Q: What is the target?

A: A STAS domain-containing protein from Succinimonas, possibly just one domain of it. The site is mostly helical, with some adjoining loop.

Q: The target's sequence is MDITITENDTHTLMAVSGRIDAITSPDLDAKFNEYHENARKKAAKLPVVLDLSQAEYISSAGLRSVLKMAKTCNAEKNRLLICGIQPLVYEVFRISGFVSILTIVNTREDALAML

The starting antibody Fv is VH: EVQLVQSGAEVKKPGASVKVSCKASGYTITDYAMYWVRQAPGQGLEWIGEINAEYGITNFNEKFKSRATLTVDTSTSTAYLELSSLRSEDTAVYYCARPGFTDYWGQGTLVTVSS VL: DIQMTQSPSSLSASVGDRVTITCKASQNINKALAWFQQKPGKAPKGLIYSASYLSSGVPSRFSGSGSGTDFTLTISSLQPEDFATYYCQQYYGGPITFGQGTKVEIK

Backbone model:
């Protein structure tokens, strides 16, 4: 699993590739926590775009990490947009009831258009 | 074998509440979300809401949000829908359903609301 | 809310016919679409999920296609047990919504 974080003037992009499972989700948690602590020191809160277009698998542990990110963003009144979820990964979100509580869009471009 | 068995038909007066049960067997009820769907006589399907007991997540169709409560009793593997402030237009068959690659539905519970 | 519009609302067909039902979403829902069959007095039964994947135990004469806003359910050779009402359902976002249904009747 690879995670890249790109910060700019309008948003933070977190792009994840590979598997988000019980082995790798702690790394996702750590990367988000590091970003989140640094962002709290800034005058303005920027939206976070979580790009899952290269994430081919998600487990229940991975879903918990995404939900935790969403709850943290909501508590700080910051936006989290999730984009690019592959169809079979999307079914894991559906089966767990996550689709109705997250801000999910089709593409990165669509997410950026909402900023 | 996965089965969802619902409580029997109910007759209620306007302003009353109804609580429909849905007993799950053949799987662990906290592993999946549970949908609630209704169908008025001669009409189509209407999603009421969903619950995931593992994560403590509920979400509702806005139409029902103020009047509907979804709960799960994990010790009895039973999901519940409670709908309050009943009106005649709430007369319908109420279904529980478990989403998945194979979906499972309860047999339906007729709730009749009449003066 | 995402509106789902089915076409036609009803149709008459004979055993052996090829039947096509369409479902149009009011916005791009990618492939987050399911098809259900319902017979009178029975609960719905899932046929297709993720636009094109057959649910377990569903006969291969059923197929689904589409992405984005336009979706189809096809029955390649209609059988006596296929006379039913069919619903599409989107699960892309917001409240889950169903199409209004398509009733398939004996000609």
């Amino acid at each position: 699993m690879d995670i890249t974080i790109t910060e700019n003037d309008t948003h933070t992009l977190m792009a994840v590739s590979g598997r988000i499972d019980a082995i790798t989700s702690p790394d996702l948690d750590a990367k988000f926590n590091e970003y989140h602590e640094n962002a709290r020191k800034k005058a303005a809160k920027l939206p976070v775009v979580l790009d899952l277009s290269q994430a081919e698998y998600i487990s229940s542990a991975g879903l918990r990490s995404v939900l935790k990110m969403a709850k943290t963003c909501n508590a700080e009144k910051n936006r989290l947009l999730i984009c690019g979820i592959q169809p079979l990964v999307y079914e894991v979100f559906r089966i767990s009831g996550f689709v109705s509580i997250l801000t999910i869009v089709n593409t990165r471009e669509d997410a950026l258009a909402m900023l | 074998e996965v089965q969802l068995v619902q409580s029997g038909a109910e007759v209620k007066k306007p302003g009353a509440s109804v609580k429909v049960s849905c007993k799950a067997s053949g799987y662990t009820i906290t592993d999946y979300a549970m949908y609630w769907v209704r169908q008025a006589p001669g009409q189509g399907l209407e999603w009421i809401g969903e619950i995931n007991a593992e994560y403590g997540i509920t979400n509702f169709n806005e139409k029902f949000k103020s009047r509907a409560t979804l709960t799960v009793d994990t010790s009895t593997s039973t999901a519940y829908l409670e709908l309050s402030s009943l009106r005649s237009e709430d007369t319908a068959v109420y279904y529980c359903a478990r989403p998945g690659f194979t979906d499972y539905w309860g047999q339906g519970t007729l709730v009749t609301v009449s003066s | 809310d995402i509106q789902m519009t089915q076409s036609p609302s009803s149709l008459s067909a004979s055993v052996g016919d090829r039947v096509t039902i369409t479902c149009k979403a009011s916005q791009n829902i990618n492939k987050a679409l399911a098809w259900f069959q319902q017979k009178p007095g029975k609960a719905p039964k899932g046929l297709i999920y993720s636009a094109s994947y057959l649910s377990s135990g569903v006969p291969s004469r059923f197929s689904g296609s589409g992405s984005g806003t336009d979706f189809t359910l096809t029955i390649s050779s209609l059988q006596p047990e296929d006379f039913a009402t069919y619903y599409c359902q989107q699960y892309y976002g917001g409240p889950i919504t169903f199409g209004q249904g398509t009733k398939v009747e004996i000609k």

How should I read the variants?

A: H: and L: mark the binder's heavy and light chains, each numbered sequentially; unprefixed residues are the target's. Structures and binding changes alike are computed, not measured.

Q: L:Ala32 in CDR-L1 rests against Tyr90. Does the L:A32H variant bind more tightly than the start?

A: Yes, it is predicted to, and becomes the running best. Histidine keeps that contact, probably offering the aromatic ring more surface, and nearby L:Asn30 gains a hydrogen bond to Asn106.

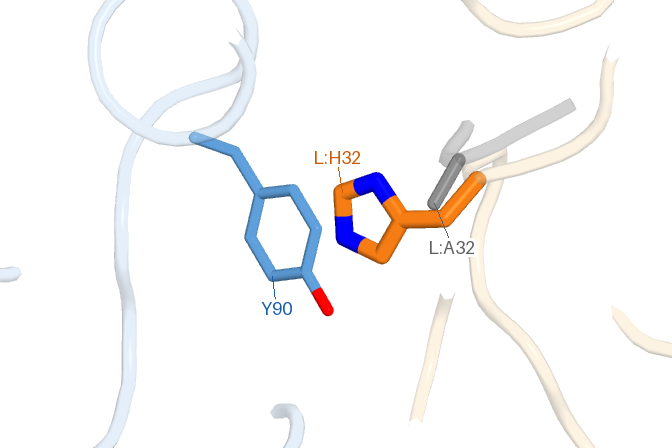
L:A32H beside Tyr90, with the old side chain gray, the new one orange and target residues blue. Throughout, dashed lines are the polar contacts of just the one model drawn; the text follows the consensus of the predictions, so the two can differ.

Q: Framework residue L:Tyr49 lies against Glu91. Briefly: L:Y49V and binding?

A: Predicted to improve it, so the replacement is kept. Valine also touches Glu91, and the contacts don't explain the gain.

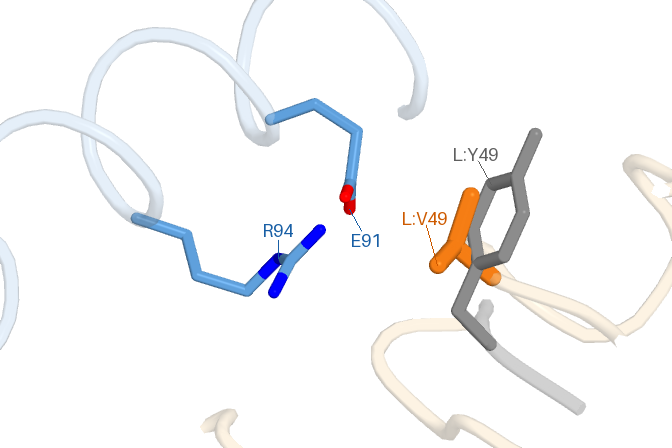
L:Y49V with Glu91 and Arg94.

Q: H:Asp31 grazes Ser96; H:Tyr55 hydrogen-bonds to Arg64 and touches Leu67 and Phe98; L:Tyr91 contacts Tyr90, Glu91 and Arg94. With H:D31L, H:Y55L and L:Y91F, is binding tightened or loosened?

A: Greatly loosened, in the prediction. H:Leu31 has no steady partner, H:Leu55 keeps only Phe98, and L:Phe91 loses hydrogen bonds to Tyr90 and Glu91. The missing hydroxyls may matter, but no replacement is isolated.

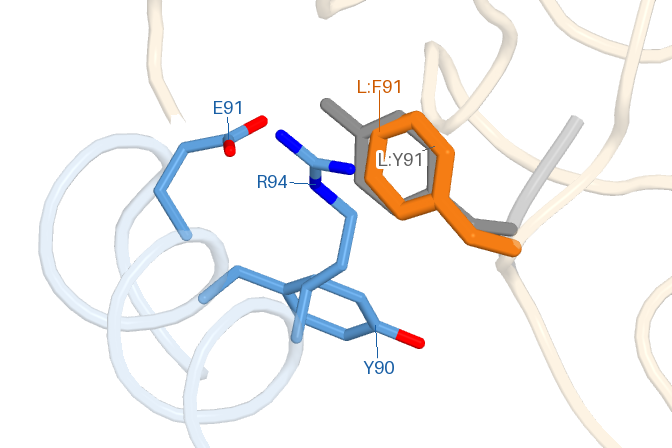
L:Y91F with Tyr90, Glu91 and Arg94.

Q: H:Ala33 in CDR-H1 makes a backbone-to-backbone hydrogen bond with Ile95. Does H:A33M compromise recognition?

A: Yes, predicted recognition suffers. Methionine keeps the bond and reaches Gly97, but H:Glu54 loses its salt bridge to Arg64. The added bulk may displace CDR-H2.

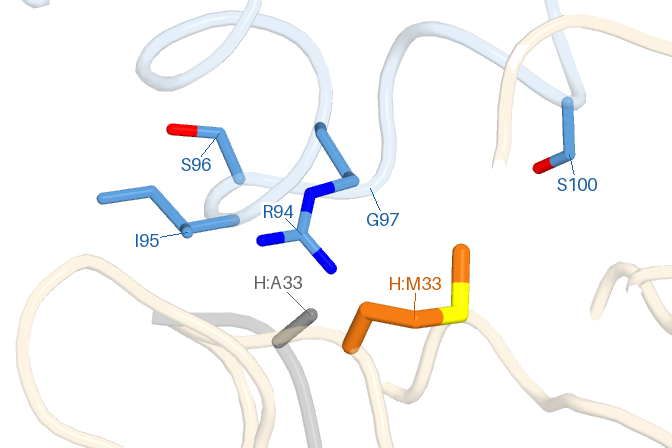
H:A33M with Ile95, Ser96 and Gly97.

Q: L:Val49 touches Glu91, while L:Gly93 and L:Pro95 in CDR-L3 have no steady partners. True or false: L:V49Y, L:G93Y and L:P95T together would cost binding.

A: False; predicted binding gains, and this becomes the running best. L:Tyr93 lies against Tyr90, Ile104, Val105 and Asn106, hydrogen-bonding to Asn106 and, through its backbone, Tyr90. The restored L:Tyr49 touches Glu91, and L:Thr95 makes no steady contact. Covering new surface plausibly helps, though the credit belongs to the set.

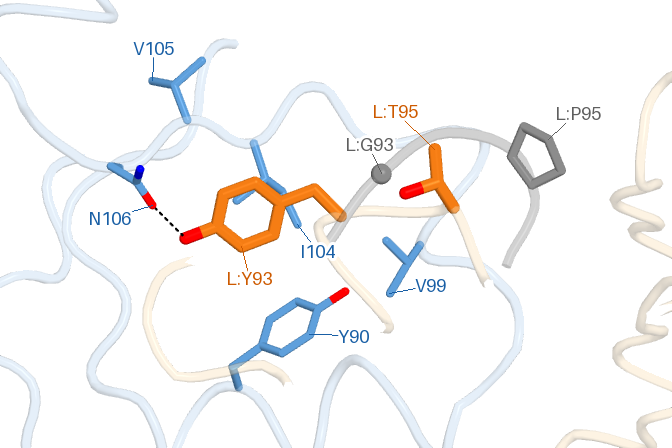
L:G93Y and L:P95T with Tyr90, Ile104, Val105 and Asn106.

Q: L:Gly94 just brushes Tyr90 and Val99. Does L:G94F bind more tightly than the running best?

A: No; predicted binding is far weaker. Phenylalanine reaches Ser100, but L:Tyr93 no longer rests against Asn106. The loop may need glycine's small size or backbone freedom.

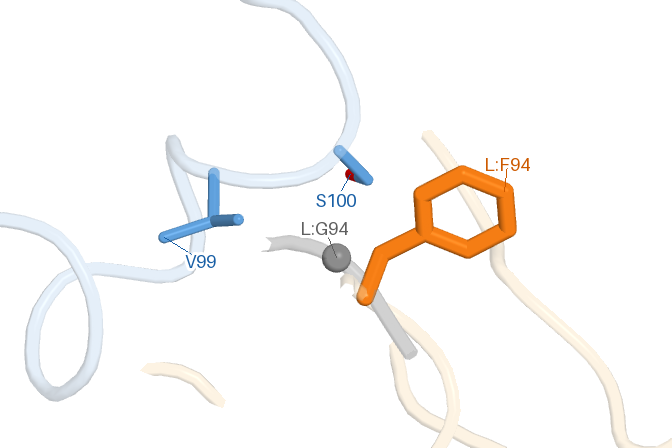
L:G94F with Val99 and Ser100.

Q: H:Asn59 in CDR-H2 sits against Ser100. What does H:N59L do to binding?

A: It sharply impairs it, as modelled. Leucine still touches Ser100, so the contacts say little; a polar amide may suit the serine's hydroxyl better.

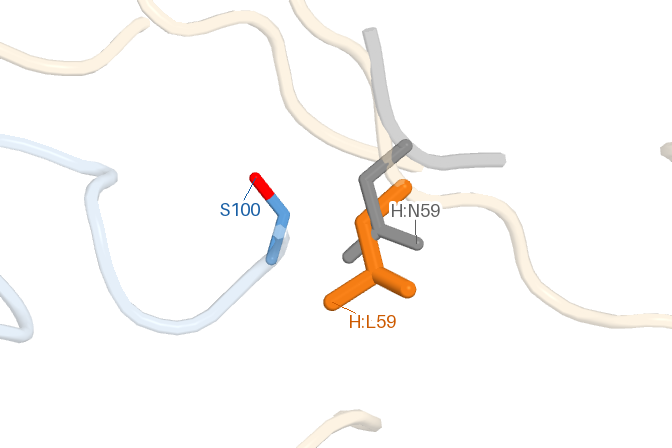
H:N59L with Ser100.

Q: With L:G94R, at the glycine skimming Tyr90 and Val99, is binding tightened or loosened?

A: Much loosened, by the look of the prediction. Arginine hydrogen-bonds to the backbones of Val99, Ser100 and Leu102, yet L:Tyr92 loses its hydrogen bond to Asn106. The new bonds apparently cannot repay disturbing the loop.

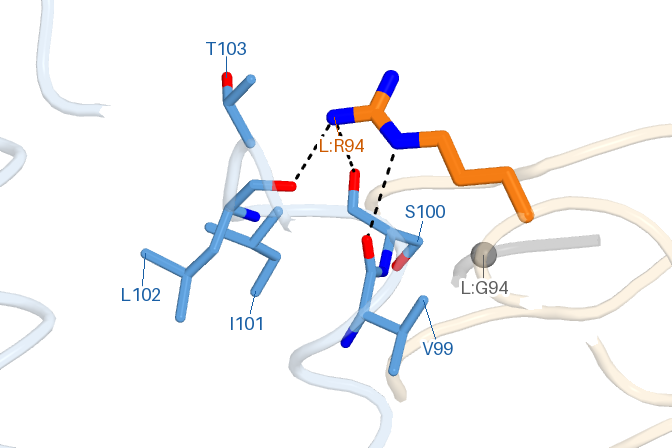
L:G94R with Val99, Ser100 and Leu102.

Q: L:His32 lies against Tyr90. Does L:H32V compromise recognition?

A: Yes, it is expected to. Valine still meets Tyr90, but L:Lys31 loses Pro87. Like alanine, it probably covers the tyrosine less well than a flat ring does.

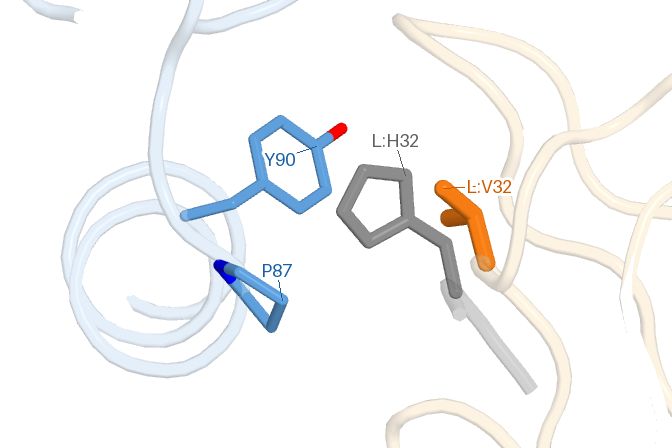
L:H32V with Pro87 and Tyr90.

Q: H:Pro99 in CDR-H3 grazes Arg94 and Ile95, L:His32 touches Tyr90, and L:Tyr93 spans Tyr90 and Ile104 through Asn106. True or false: H:P99E, L:H32A and L:Y93G would cost binding.

A: True, the predicted loss is large. The binder cannot be placed reliably, so its new contacts are unknown. Removing both rings beside Tyr90 may contribute, as may the added charge.

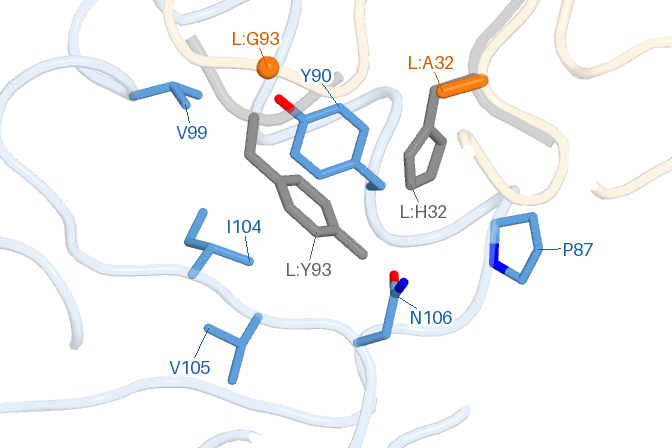
L:Y93G and L:H32A laid onto the earlier design's pose, with Tyr90, Ile104, Val105 and Asn106.

Q: H:Ile57 touches Phe98 and Ile101, H:Asn59 touches Ser100, and H:Gly100 skims Arg94 and Ile95. Do H:I57H, H:N59S and H:G100L give tighter binding?

A: No; computed binding is far weaker. Leucine meets Ile95, but histidine loses Phe98 and serine hardly reaches Ser100. Poorer hydrophobic cover is one possible cause among several.

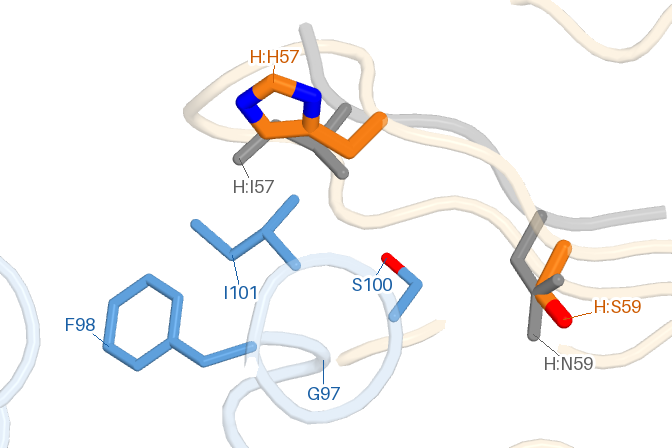
H:I57H and H:N59S with Phe98, Ser100 and Ile101.

Q: H:Pro99 has only glancing contact with Arg94 and Ile95. Briefly: H:P99L and binding?

A: Essentially no predicted effect, so proline stays. Leucine is just as peripheral, which may explain the tolerance, although H:Tyr35 gains a hydrogen bond to Arg94's backbone.

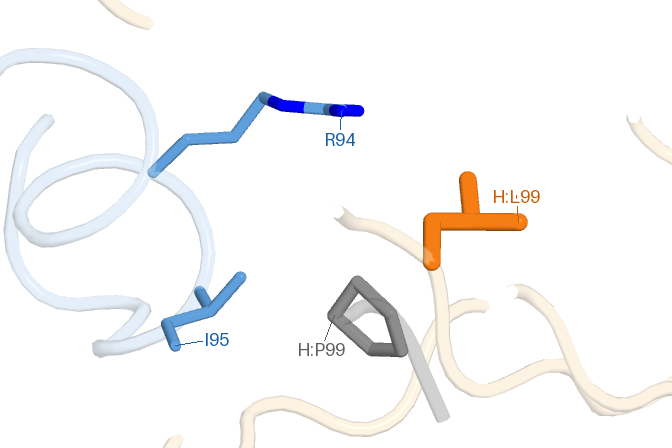
H:P99L with Arg94 and Ile95.

Q: Does L:G94D, at the glycine near Tyr90 and Val99, tighten or loosen binding?

A: It loosens predicted binding greatly. Aspartate only brushes Val99, so it may restrict the backbone while leaving its charge unpaired.

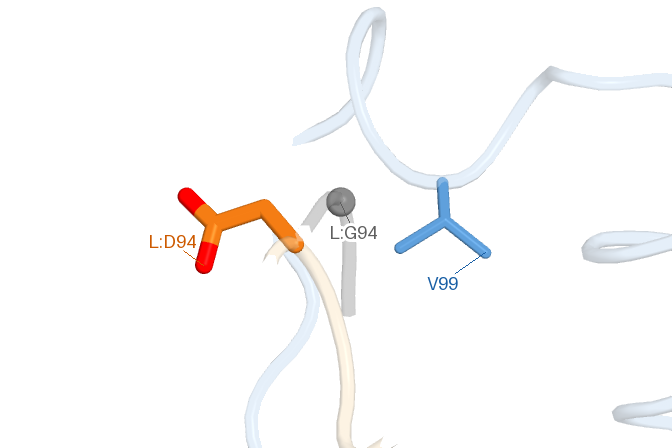
L:G94D with Val99.

Q: L:Tyr53 in CDR-L2 covers Leu88. Does L:Y53W compromise recognition?

A: No, predicted recognition is about the same, and tyrosine stays. Tryptophan also covers Leu88, suggesting either ring serves this hydrophobic spot.

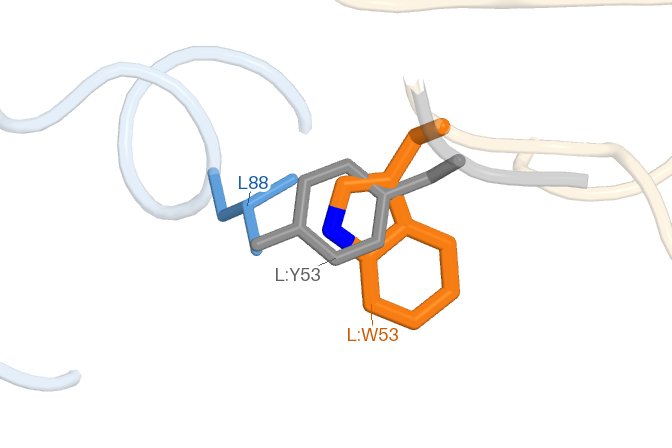
L:Y53W with Leu88.

Q: H:Tyr32 touches Ile95, L:Asn30 hydrogen-bonds to Asn106, and L:Tyr93 reaches from Tyr90 to Asn106. True or false: H:Y32L, L:N30S and L:Y93T would cost binding.

A: True, and heavily, as modelled. Leucine keeps Ile95, but serine only grazes Asn106, and threonine merely skims Tyr90 and Val99. The shorter side chains probably loosen the hold on the Asn106 loop, though their effects are not separated.

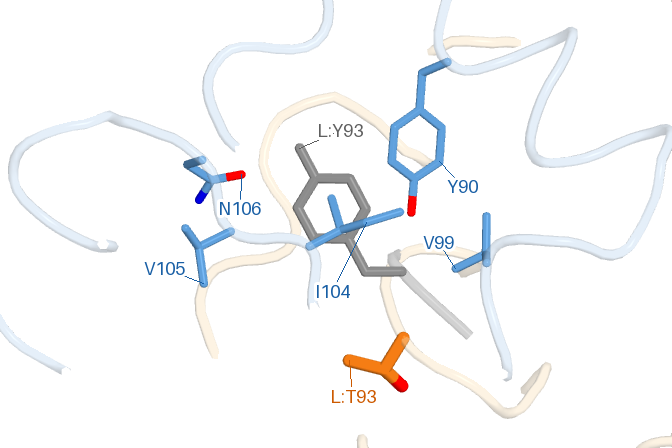
L:Y93T with Tyr90, Val99 and Asn106.

Q: H:Ala33 bonds to Ile95's backbone, H:Gly100 brushes Arg94 and Ile95, and L:Tyr92 hydrogen-bonds to Asn106. Does the variant with H:A33L, H:G100S and L:Y92G bind more tightly?

A: No; predicted binding is far weaker. Leucine keeps the backbone bond and touches Gly97, serine stays peripheral, and glycine gives up Asn106. Crowding, as suspected for H:A33M, and the lost tyrosine could both contribute.

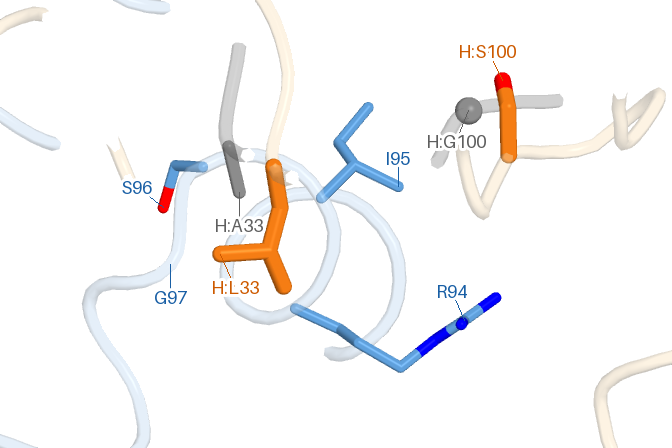
H:A33L and H:G100S with Arg94, Ile95 and Gly97.

Q: H:Ala33 pairs with Ile95, H:Pro99 skims Arg94 and Ile95, and L:Tyr93 covers Tyr90 and Ile104 through Asn106. How do H:A33G, H:P99A and L:Y93G affect binding?

A: They severely impair it in the prediction, despite a new salt bridge from H:Asp103 to Arg94. Both heavy-chain positions keep their contacts, while L:Gly93 retains only the backbone bond to Tyr90. The lost ring is a likely cause, but is not isolated.

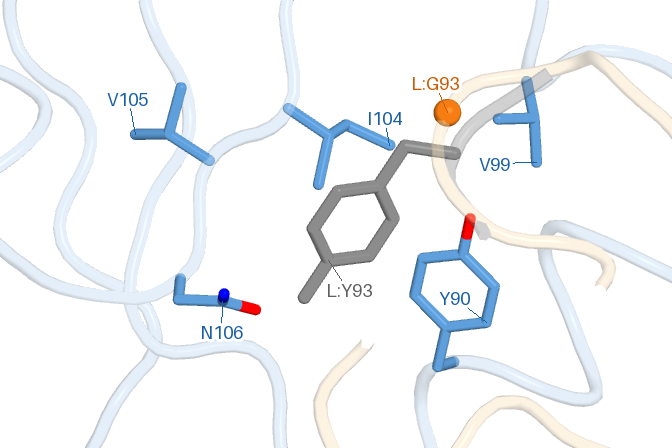
L:Y93G with Tyr90, Ile104, Val105 and Asn106.

Q: With L:G94N, where glycine lightly touches Tyr90 and Val99, is binding tightened or loosened?

A: Predicted binding is loosened, though less than with the other replacements here. Asparagine grazes Val99 and Ser100, and L:Tyr93 no longer rests against Asn106. It may imitate glycine's backbone shapes better than most residues, but imperfectly.

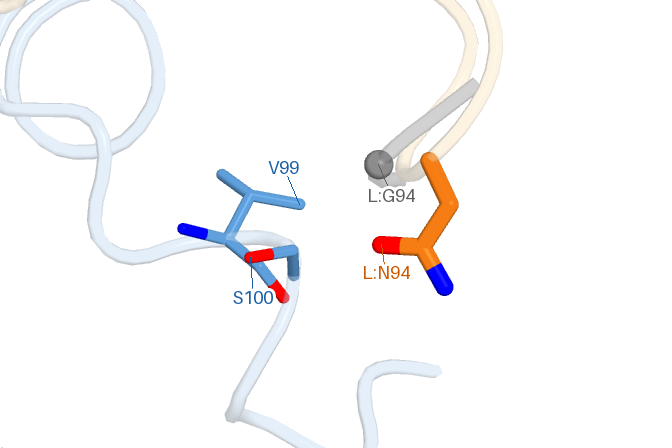
L:G94N with Val99 and Ser100.

Q: Which design is best overall?

A: The one carrying L:A32H, L:G93Y and L:P95T, with L:Tyr49 restored. It is predicted to bind far better than the start, with a confidently modelled interface.

Its sequence is VH: EVQLVQSGAEVKKPGASVKVSCKASGYTITDYAMYWVRQAPGQGLEWIGEINAEYGITNFNEKFKSRATLTVDTSTSTAYLELSSLRSEDTAVYYCARPGFTDYWGQGTLVTVSS VL: DIQMTQSPSSLSASVGDRVTITCKASQNINKHLAWFQQKPGKAPKGLIYSASYLSSGVPSRFSGSGSGTDFTLTISSLQPEDFATYYCQQYYYGTITFGQGTKVEIK

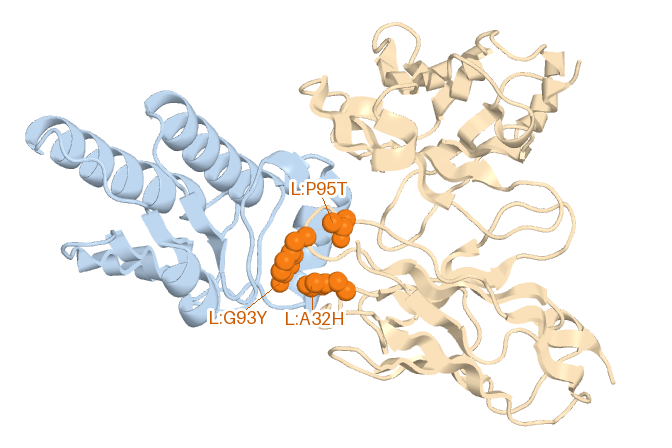
The final complex, target pale blue and binder pale orange, with side chains that differ from the start as orange spheres.

Q: What does this target want from a binder?

A: The predictions favor rings around Tyr90: L:His32, L:Tyr91, which also hydrogen-bonds to Glu91, and L:Tyr93, which extends over Ile104 and Val105. Asn106 takes hydrogen bonds from L:Asn30, L:Tyr92 and L:Tyr93, and Leu88 accepts tyrosine or tryptophan at L:53.

On the heavy chain, the favored design sets H:Tyr55 and H:Ile57 against the hydrophobic Leu67, Phe98 and Ile101, pairs H:Glu54 with Arg64, and keeps a small H:Ala33 bonded to Ile95's backbone. Several of these preferences rest only on combined replacements or modelled contacts.

The predictions argue against bulk at H:33, leucine for the polar H:Asn59, and trimming the rings near Tyr90 and Asn106. They also favor leaving L:Gly94 alone: it makes little contact, yet every replacement tried weakens computed binding.